Target, a cytidine deaminase from Caudoviricetes: MIKHKMVKPYMHAARGFAQLSHAERKKVGYVAITPQDIMIYSWNGRPSGDDNNCEIAVPRYDGHWGVQTGVNIVTHPECLHAERNIIAKAAREGISLKGATLVGTLSPCLECALQMHQVGVESVIYEEEYRLTDGIEYLRRKGIHCEKYEEE

Starting minibinder, 89 residues: SDEEFDRLKEELFNFMISILDELAEEFADDDEDFKNAVKSFKEFIEDMFEVMKGEDDEEEFRRLVRAIAKEIRGFRRSIEERRRRRRRR

Here is the predicted structure of the unmutated complex.
Amino acid sequence: MIKHKMVKPYMHAARGFAQLSHAERKKVGYVAITPQDIMIYSWNGRPSGDDNNCEIAVPRYDGHWGVQTGVNIVTHPECLHAERNIIAKAAREGISLKGATLVGTLSPCLECALQMHQVGVESVIYEEEYRLTDGIEYLRRKGIHCEKYEEE
Amino acid sequence: SDEEFDRLKEELFNFMISILDELAEEFADDDEDFKNAVKSFKEFIEDMFEVMKGEDDEEEFRRLVRAIAKEIRGFRRSIEERRRRRRRR
């Protein structure tokens, strides 16, 4: 777990990386700090080599008539969460996340929390709470420290 | 000496900020997201130097400086990659 005094600078770094996301609805940035002080960073986005659009229009239909009445703007299914991009980057670079602290702009969803547990993440610090809290609850059930960042 | 060490810290801070200013100029025609990212990264550098102000151990200070330099290079690479992907298709 990183020292308390380092949380503020790492949160600013996470905010900076969040701004590089092409997602229009929610920009998310994360940094992971290993016990060896290795820093890994990422943001939510589509895989390398792909188009970078993170939103798609999906036709909305009148169920009775089968007529398209509009579109719904939803997240592209290939848009990876920042946490998953960190885990993938760590694996690609041969860096263990065992004992790591993750600092991010949004709390993890359940799927990301499952992966954080499996790779040995020890602590997660987030700025904003995601609308679903099941990820936070899962991490806490597994004894992983999960804390909302309070400035001051 | 302590005076030389303090001068080194200030010189490194100014140098790192100047690198971020050069990045801002290089990508000035890009969208507001780049400007916000640079601003946030300047805050990261400022916060790191506040933490390092109390660091008297020159070896530990040098380790922190190398870590920050690595992050600046990573940030620049990320900006360049984002710019290249935006121009695709």

The binder meets the target with its second and third helices. Helix 2 lies along a helical stretch of the target from Lys5 to Leu20. Helix 3 crosses the target's strand residues Met39, Tyr41 and Trp43 and reaches the loops around His22 and Asn52. All structures and binding changes here are a model's predictions, not measurements. Each design is compared with the reference, the best design up to that point.

## Design 1: D33E and D47L

This pair is expected to hurt badly. In the reference, binder Asp33 forms a salt bridge with target Lys27, while Asp47 rests against target Lys8 and Pro9 and hydrogen-bonds to His12. The model cannot place the variant reliably. Glutamate keeps its charge but leucine cannot form that side-chain hydrogen bond, so D47L is the likelier cause, though neither is tested alone.

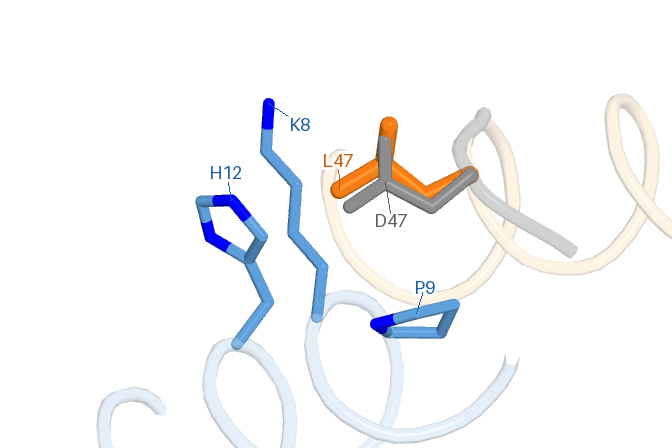
D47L beside target Lys8, Pro9 and His12, with the old side chain gray, the new one orange and target residues blue. These views use one predicted model apiece and draw its polar contacts as dashes; the text counts only contacts that most of the models share.

## Design 2: V51A

With V51A the binder is less likely to bind, by the model. Its Val51, near the end of helix 2, covers target Lys5 and Met6. The variant's position is uncertain, but alanine is probably too short to shield this greasy patch.

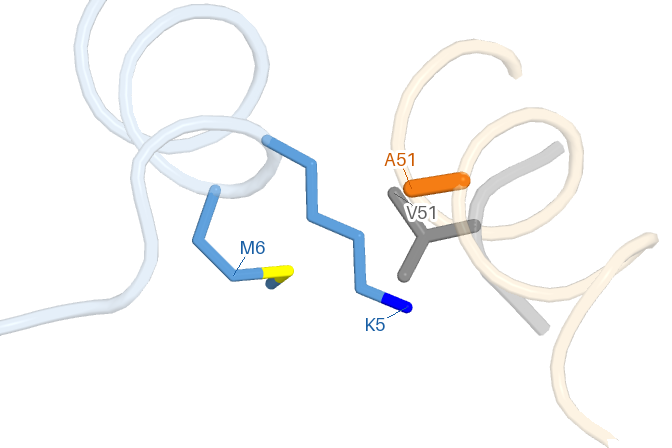
V51A with target Lys5 and Met6.

## Design 3: A37L and F44Y

Together these mutations are expected to hurt, and no trustworthy complex emerges. Binder Ala37 sits against target Gln19 and Leu20, and Phe44 against target Pro9, His12 and Ala13. Leucine may crowd the first spot, or tyrosine may bury an unpaired hydroxyl in the second.

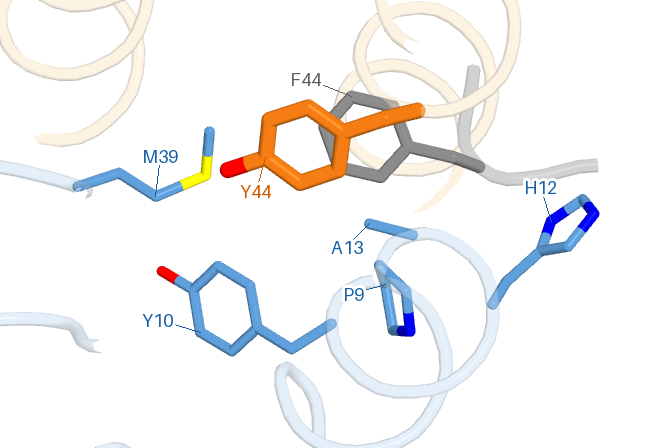
F44Y among target Pro9, Tyr10, His12, Ala13 and Met39.

## Design 4: A37L and E81Q

The model makes this design far less likely to bind and cannot settle where it sits. Binder Glu81 only grazes target Ser48 in the reference, whereas Ala37 lies directly against the target helix. A37L is shared with design 3, which suggests a shortage of room there, although it never appears alone.

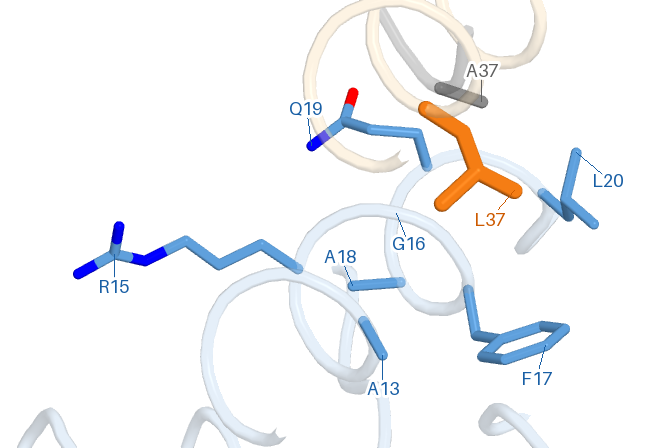
A37L, laid onto the earlier design's pose, with the target helix from Ala13 to Leu20.

## Design 5: E71K

Reversing this charge is expected to hurt. Binder Glu71 leans on target Met39, and the lysine variant has no dependable placement. No salt bridge is at stake, so the contacts leave the loss unexplained.

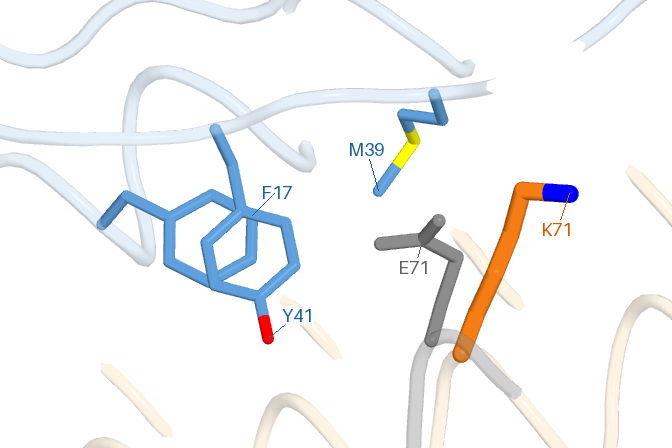
E71K near target Phe17, Met39 and Tyr41.

## Design 6: R86E

R86E leaves predicted binding about the same. In the binder's tail, Arg86 only brushes target His22 and Asn52, while glutamate lies against His22 and hydrogen-bonds to it. Elsewhere, hydrogen bonds from binder Gly74 to target Tyr41 and from binder Arg85 to target Pro47 disappear, perhaps offsetting the gain. The reference is unchanged.

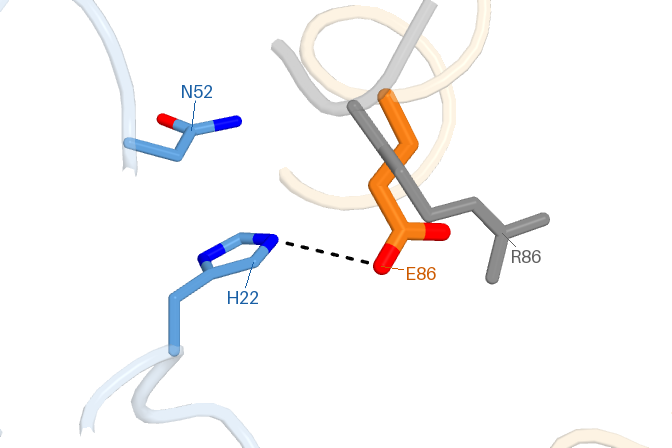
R86E with target His22 and Asn52.

## Design 7: D47W and M48A

These mutations are expected to hurt greatly, and the model finds no convincing arrangement. Tryptophan puts a bulky ring where binder Asp47 bonds to target His12. Alanine removes most of the side chain with which binder Met48 covers target Met6 and Pro9. Either could account for the loss.

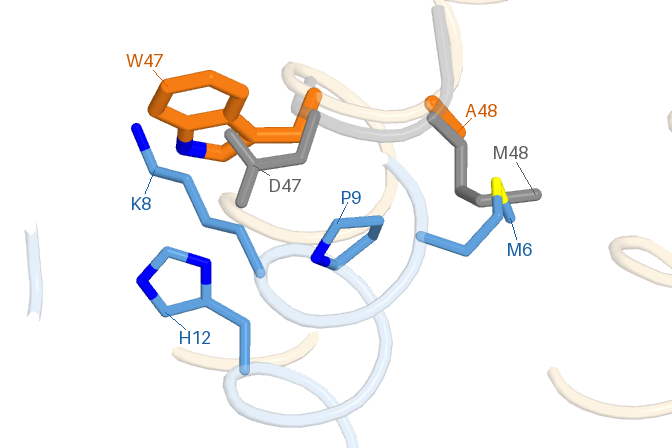
D47W and M48A, laid onto the earlier design's pose, with target Met6, Lys8, Pro9 and His12.

## Design 8: N36K and E43G

By the model, this variant is less likely to bind, and its docking is unresolved. In the reference, binder Asn36 touches target Gln19, and binder Glu43 hydrogen-bonds to target His12. Lysine adds positive charge facing a helix that already carries target Arg15, while glycine removes a side chain and may loosen helix 2. Their effects cannot be separated here.

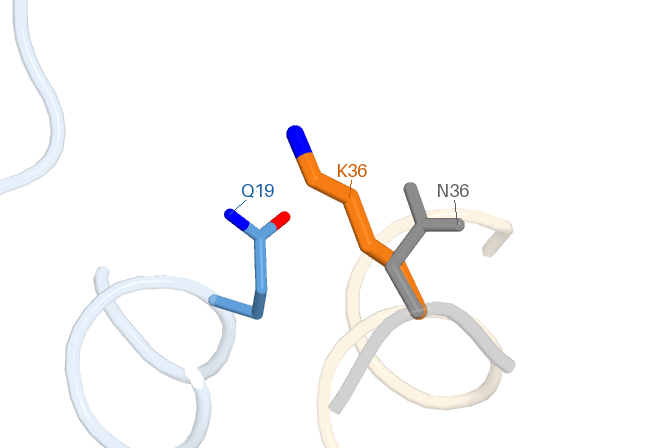
N36K, laid onto the earlier design's pose, beside target Gln19.

## Design 9: R85K

No real change in binding is expected from R85K. Binder Arg85 hydrogen-bonds to the backbone of target Arg46, Pro47 and Asp50. Lysine gives up those bonds but stays against target Asn52 and bonds to it through its own backbone. The arginine's network seems dispensable, though the reference retains it.

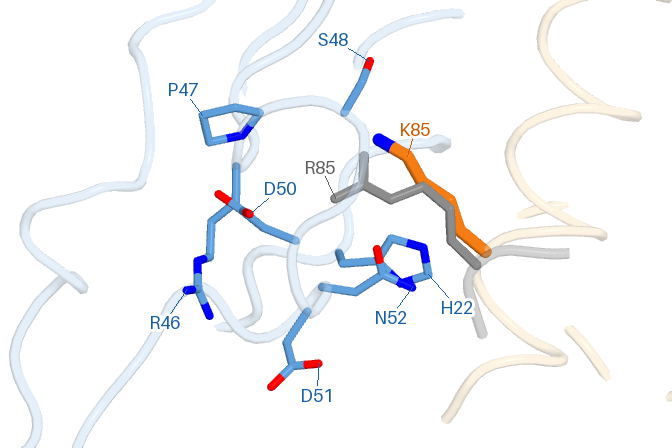
R85K with target His22 and the loop from Arg46 to Asn52.

## Design 10: R88N

This design is about as likely to bind as the reference, by the model, and is not kept. Neither residue at this tail position holds a lasting contact. Binder Phe41 gains target Gly16, binder Glu55 pairs with target Lys5, and binder Gly74 loses its bond to target Tyr41, with little net effect.

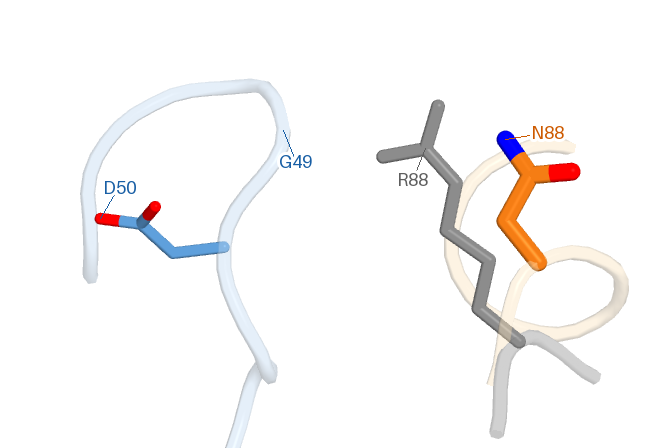
R88N near target Gly49 and Asp50.

## Design 11: A67I

A67I is expected to help a great deal. Binder Ala67, in helix 3, makes no steady contact, but isoleucine reaches target Tyr10 and Met39. The branched hydrocarbon probably fills a gap between these side chains and buries their nonpolar surfaces. Binder Lys70 also settles against Met39 and binder Glu55 forms a salt bridge with target Lys5, while the bond from binder Gly74 to target Tyr41 goes. This design becomes the reference.

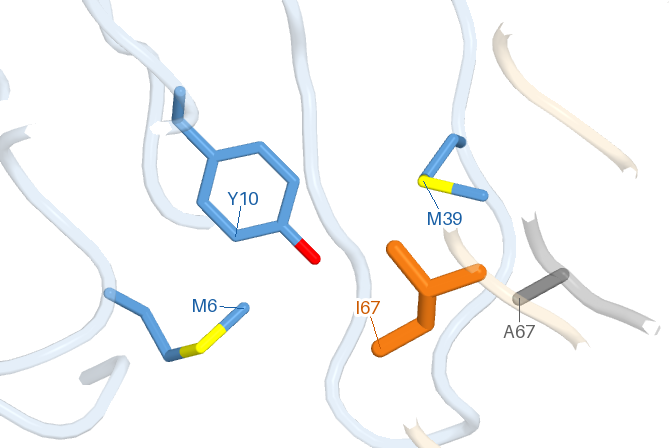
A67I with target Met6, Tyr10 and Met39.

## Design 12: S40D and G74L

The two mutations make binding more likely, by the model, and both are carried forward. Binder Ser40 touches target Arg15; aspartate keeps that contact, adds Gly16 and hydrogen-bonds to Gln19. Its charge may also suit the arginine. Binder Gly74 hardly reaches the target, whereas leucine lies across target Met39 and Tyr41 and should favor a helix. Binder Glu60 gains a salt bridge with target Lys5 and binder Ile67 reaches target Met6, though binder Phe75 leaves target Leu20. Either mutation may supply the gain.

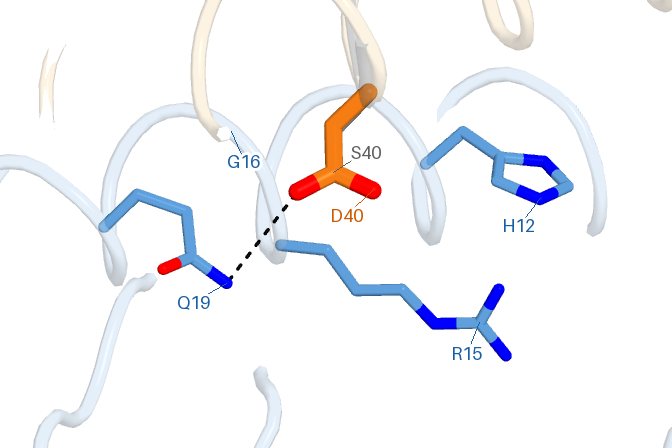
S40D with target His12, Arg15, Gly16 and Gln19.

## Design 13: I67W and S78W

The tryptophans are expected to hurt severely, and the model cannot dock the variant with confidence. Binder Ile67 fits among target Met6, Tyr10 and Met39, and binder Ser78 among target Phe17, Tyr41 and Trp43. Both spaces are already lined with large side chains, so one or both rings probably do not fit.

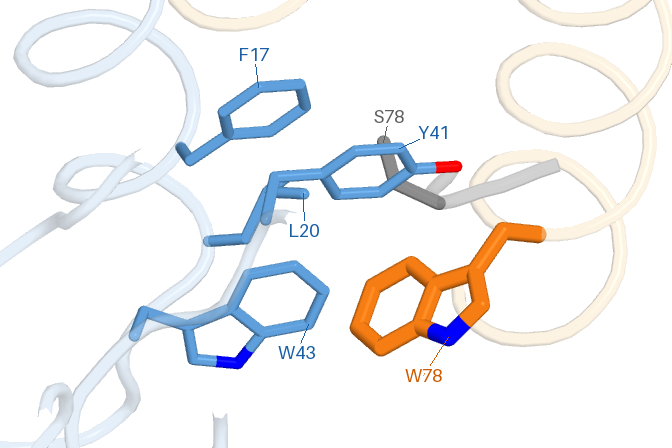
S78W among target Phe17, Leu20, Tyr41 and Trp43.

## Design 14: R77E and I79L

This combination is expected to help and becomes the reference. Binder position 77 only skims target Tyr41, as arginine or glutamate. At binder position 79, isoleucine has just a glancing contact with target Leu20, while leucine, which branches farther from the backbone, sits firmly against it. Binder Glu81 also gains target Trp43, and binder Arg82 hydrogen-bonds to target His22 as binder Arg86 moves off it. The contacts point toward I79L, but the charge reversal could contribute.

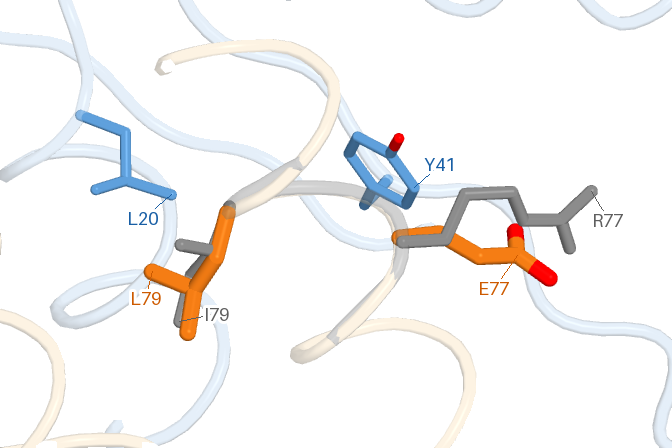
I79L and R77E with target Leu20 and Tyr41.

## Design 15: M48F and E81D

By the model, this binder is much less likely to bind. Its Phe48 touches target Met6 and Pro9, as methionine does. Its Glu81 hydrogen-bonds to target Tyr41 and rests on Trp43 in the reference, and the shorter aspartate loses both. Along helix 2, Phe34, Asp40 and Phe41 lose their respective contacts with target Leu20, Gln19 and Ala13. The rigid ring may shift that helix, so the shortened acid need not be the only cause.

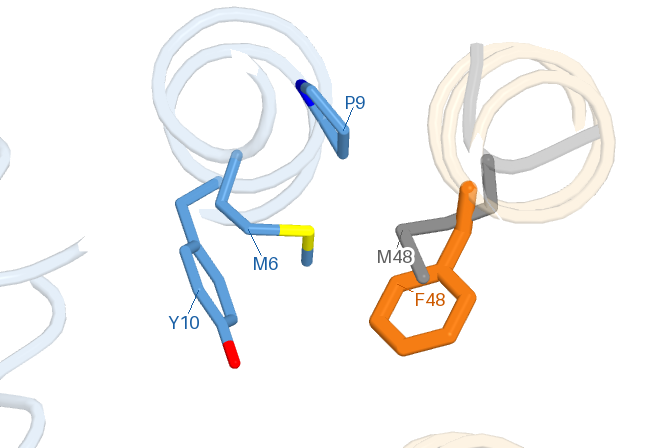
M48F with target Met6, Pro9 and Tyr10.

## Design 16: D33N

D33N is expected neither to help nor to hurt, and the reference stands. Binder Asp33 loses its salt bridge with target Lys27, leaving asparagine in faint contact with target Gln19, Leu20 and Lys27. Binder Phe34 also slips off Leu20. This bridge at the edge of the site apparently adds little, consistent with suspecting D47L in design 1.

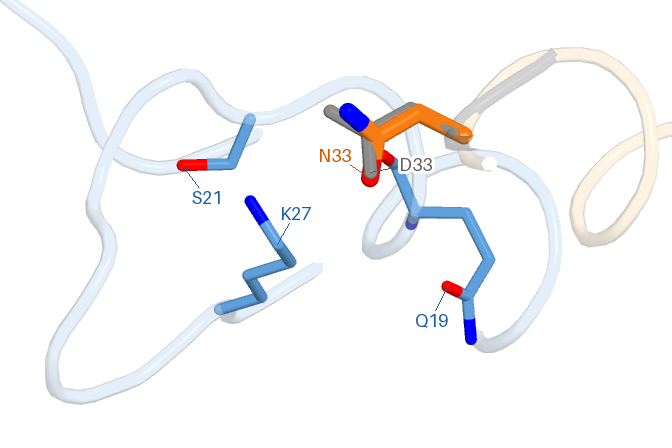
D33N near target Gln19, Ser21 and Lys27.

## Design 17: R82H

With R82H, binding is more likely, by the model. Binder Arg82 lies against target Leu20 and His22, hydrogen-bonding to the backbone of the first and to the second. Histidine keeps all this, adds a bond from its own backbone to His22, and reaches target Trp43. A compact ring may suit these aromatic neighbors better than a long charged chain. Binder Phe44 gains target Tyr10 and binder Phe75 gains target Ala13 and Phe17, while binder Phe34, Ala37 and Phe41 give up some contact. The mutation joins the reference.

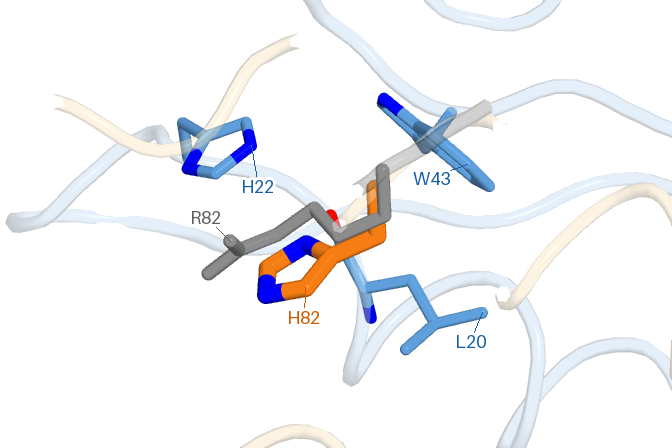
R82H with target Leu20, His22 and Trp43.

## Design 18: D2S and E43G

Predicted binding is essentially unchanged by this pair, which is not kept. Binder position 2, in helix 1, stays clear of the target. Glycine at 43 loses the glutamate's side-chain contact with target His12 but bonds to it through the backbone. This tolerance casts suspicion on N36K in design 8, although the reference has changed since then.

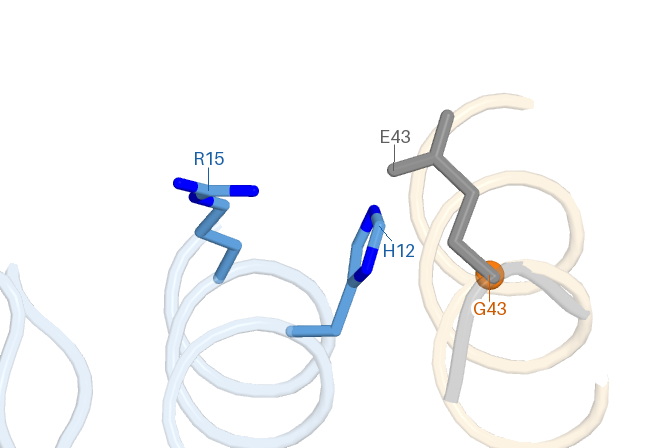
E43G with target His12 and Arg15.

## What the predictions favor

The best design overall is design 17, carrying S40D, A67I, G74L, R77E, I79L and R82H. By the model, it is far more likely to bind than the starting design, and its interface is predicted with confidence.

Its sequence: SDEEFDRLKEELFNFMISILDELAEEFADDDEDFKNAVKDFKEFIEDMFEVMKGEDDEEEFRRLVRIIAKEIRLFRESLEEHRRRRRRR

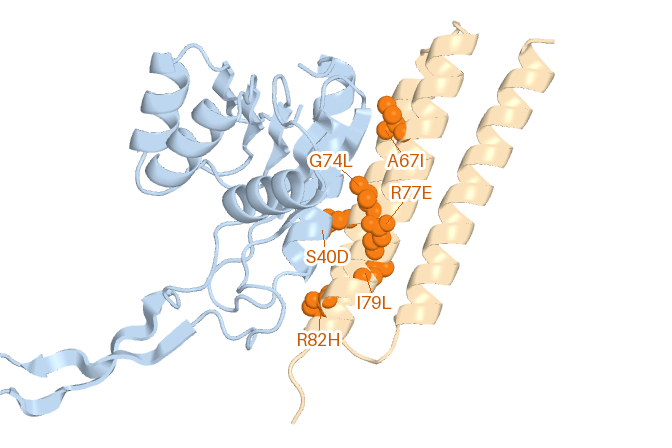
The whole final complex, with the target pale blue, the binder pale orange and side chains that differ from the start as orange spheres.

The predictions favor medium-sized nonpolar side chains on binder helix 3. The clearest case is isoleucine at 67, against target Met6, Tyr10 and Met39. Leucine at 74, over target Met39 and Tyr41, and leucine at 79, against target Leu20, fit the pattern, though each arrives with another mutation. Histidine is favored at 82, among target Leu20, His22 and Trp43, and glutamate is worth keeping at 71 and probably at 81.

On helix 2, the favored design covers target Lys5, Met6, Pro9 and Tyr10 with binder Phe44, Met48 and Val51. Its Asp40 and Asp47 face the polar and positive target residues Gln19, Arg15, Lys8 and His12. Binder positions 33, 43, 85, 86 and 88 tolerate at least some change.

The mutations to avoid are alanine at binder position 51 and lysine at 71. Paired mutations also argue, less directly, against leucine at 37, replacing Asp47 with a hydrophobic residue, and tryptophan at 67 or 78. The model prefers gaps filled with side chains just large enough to reach the target.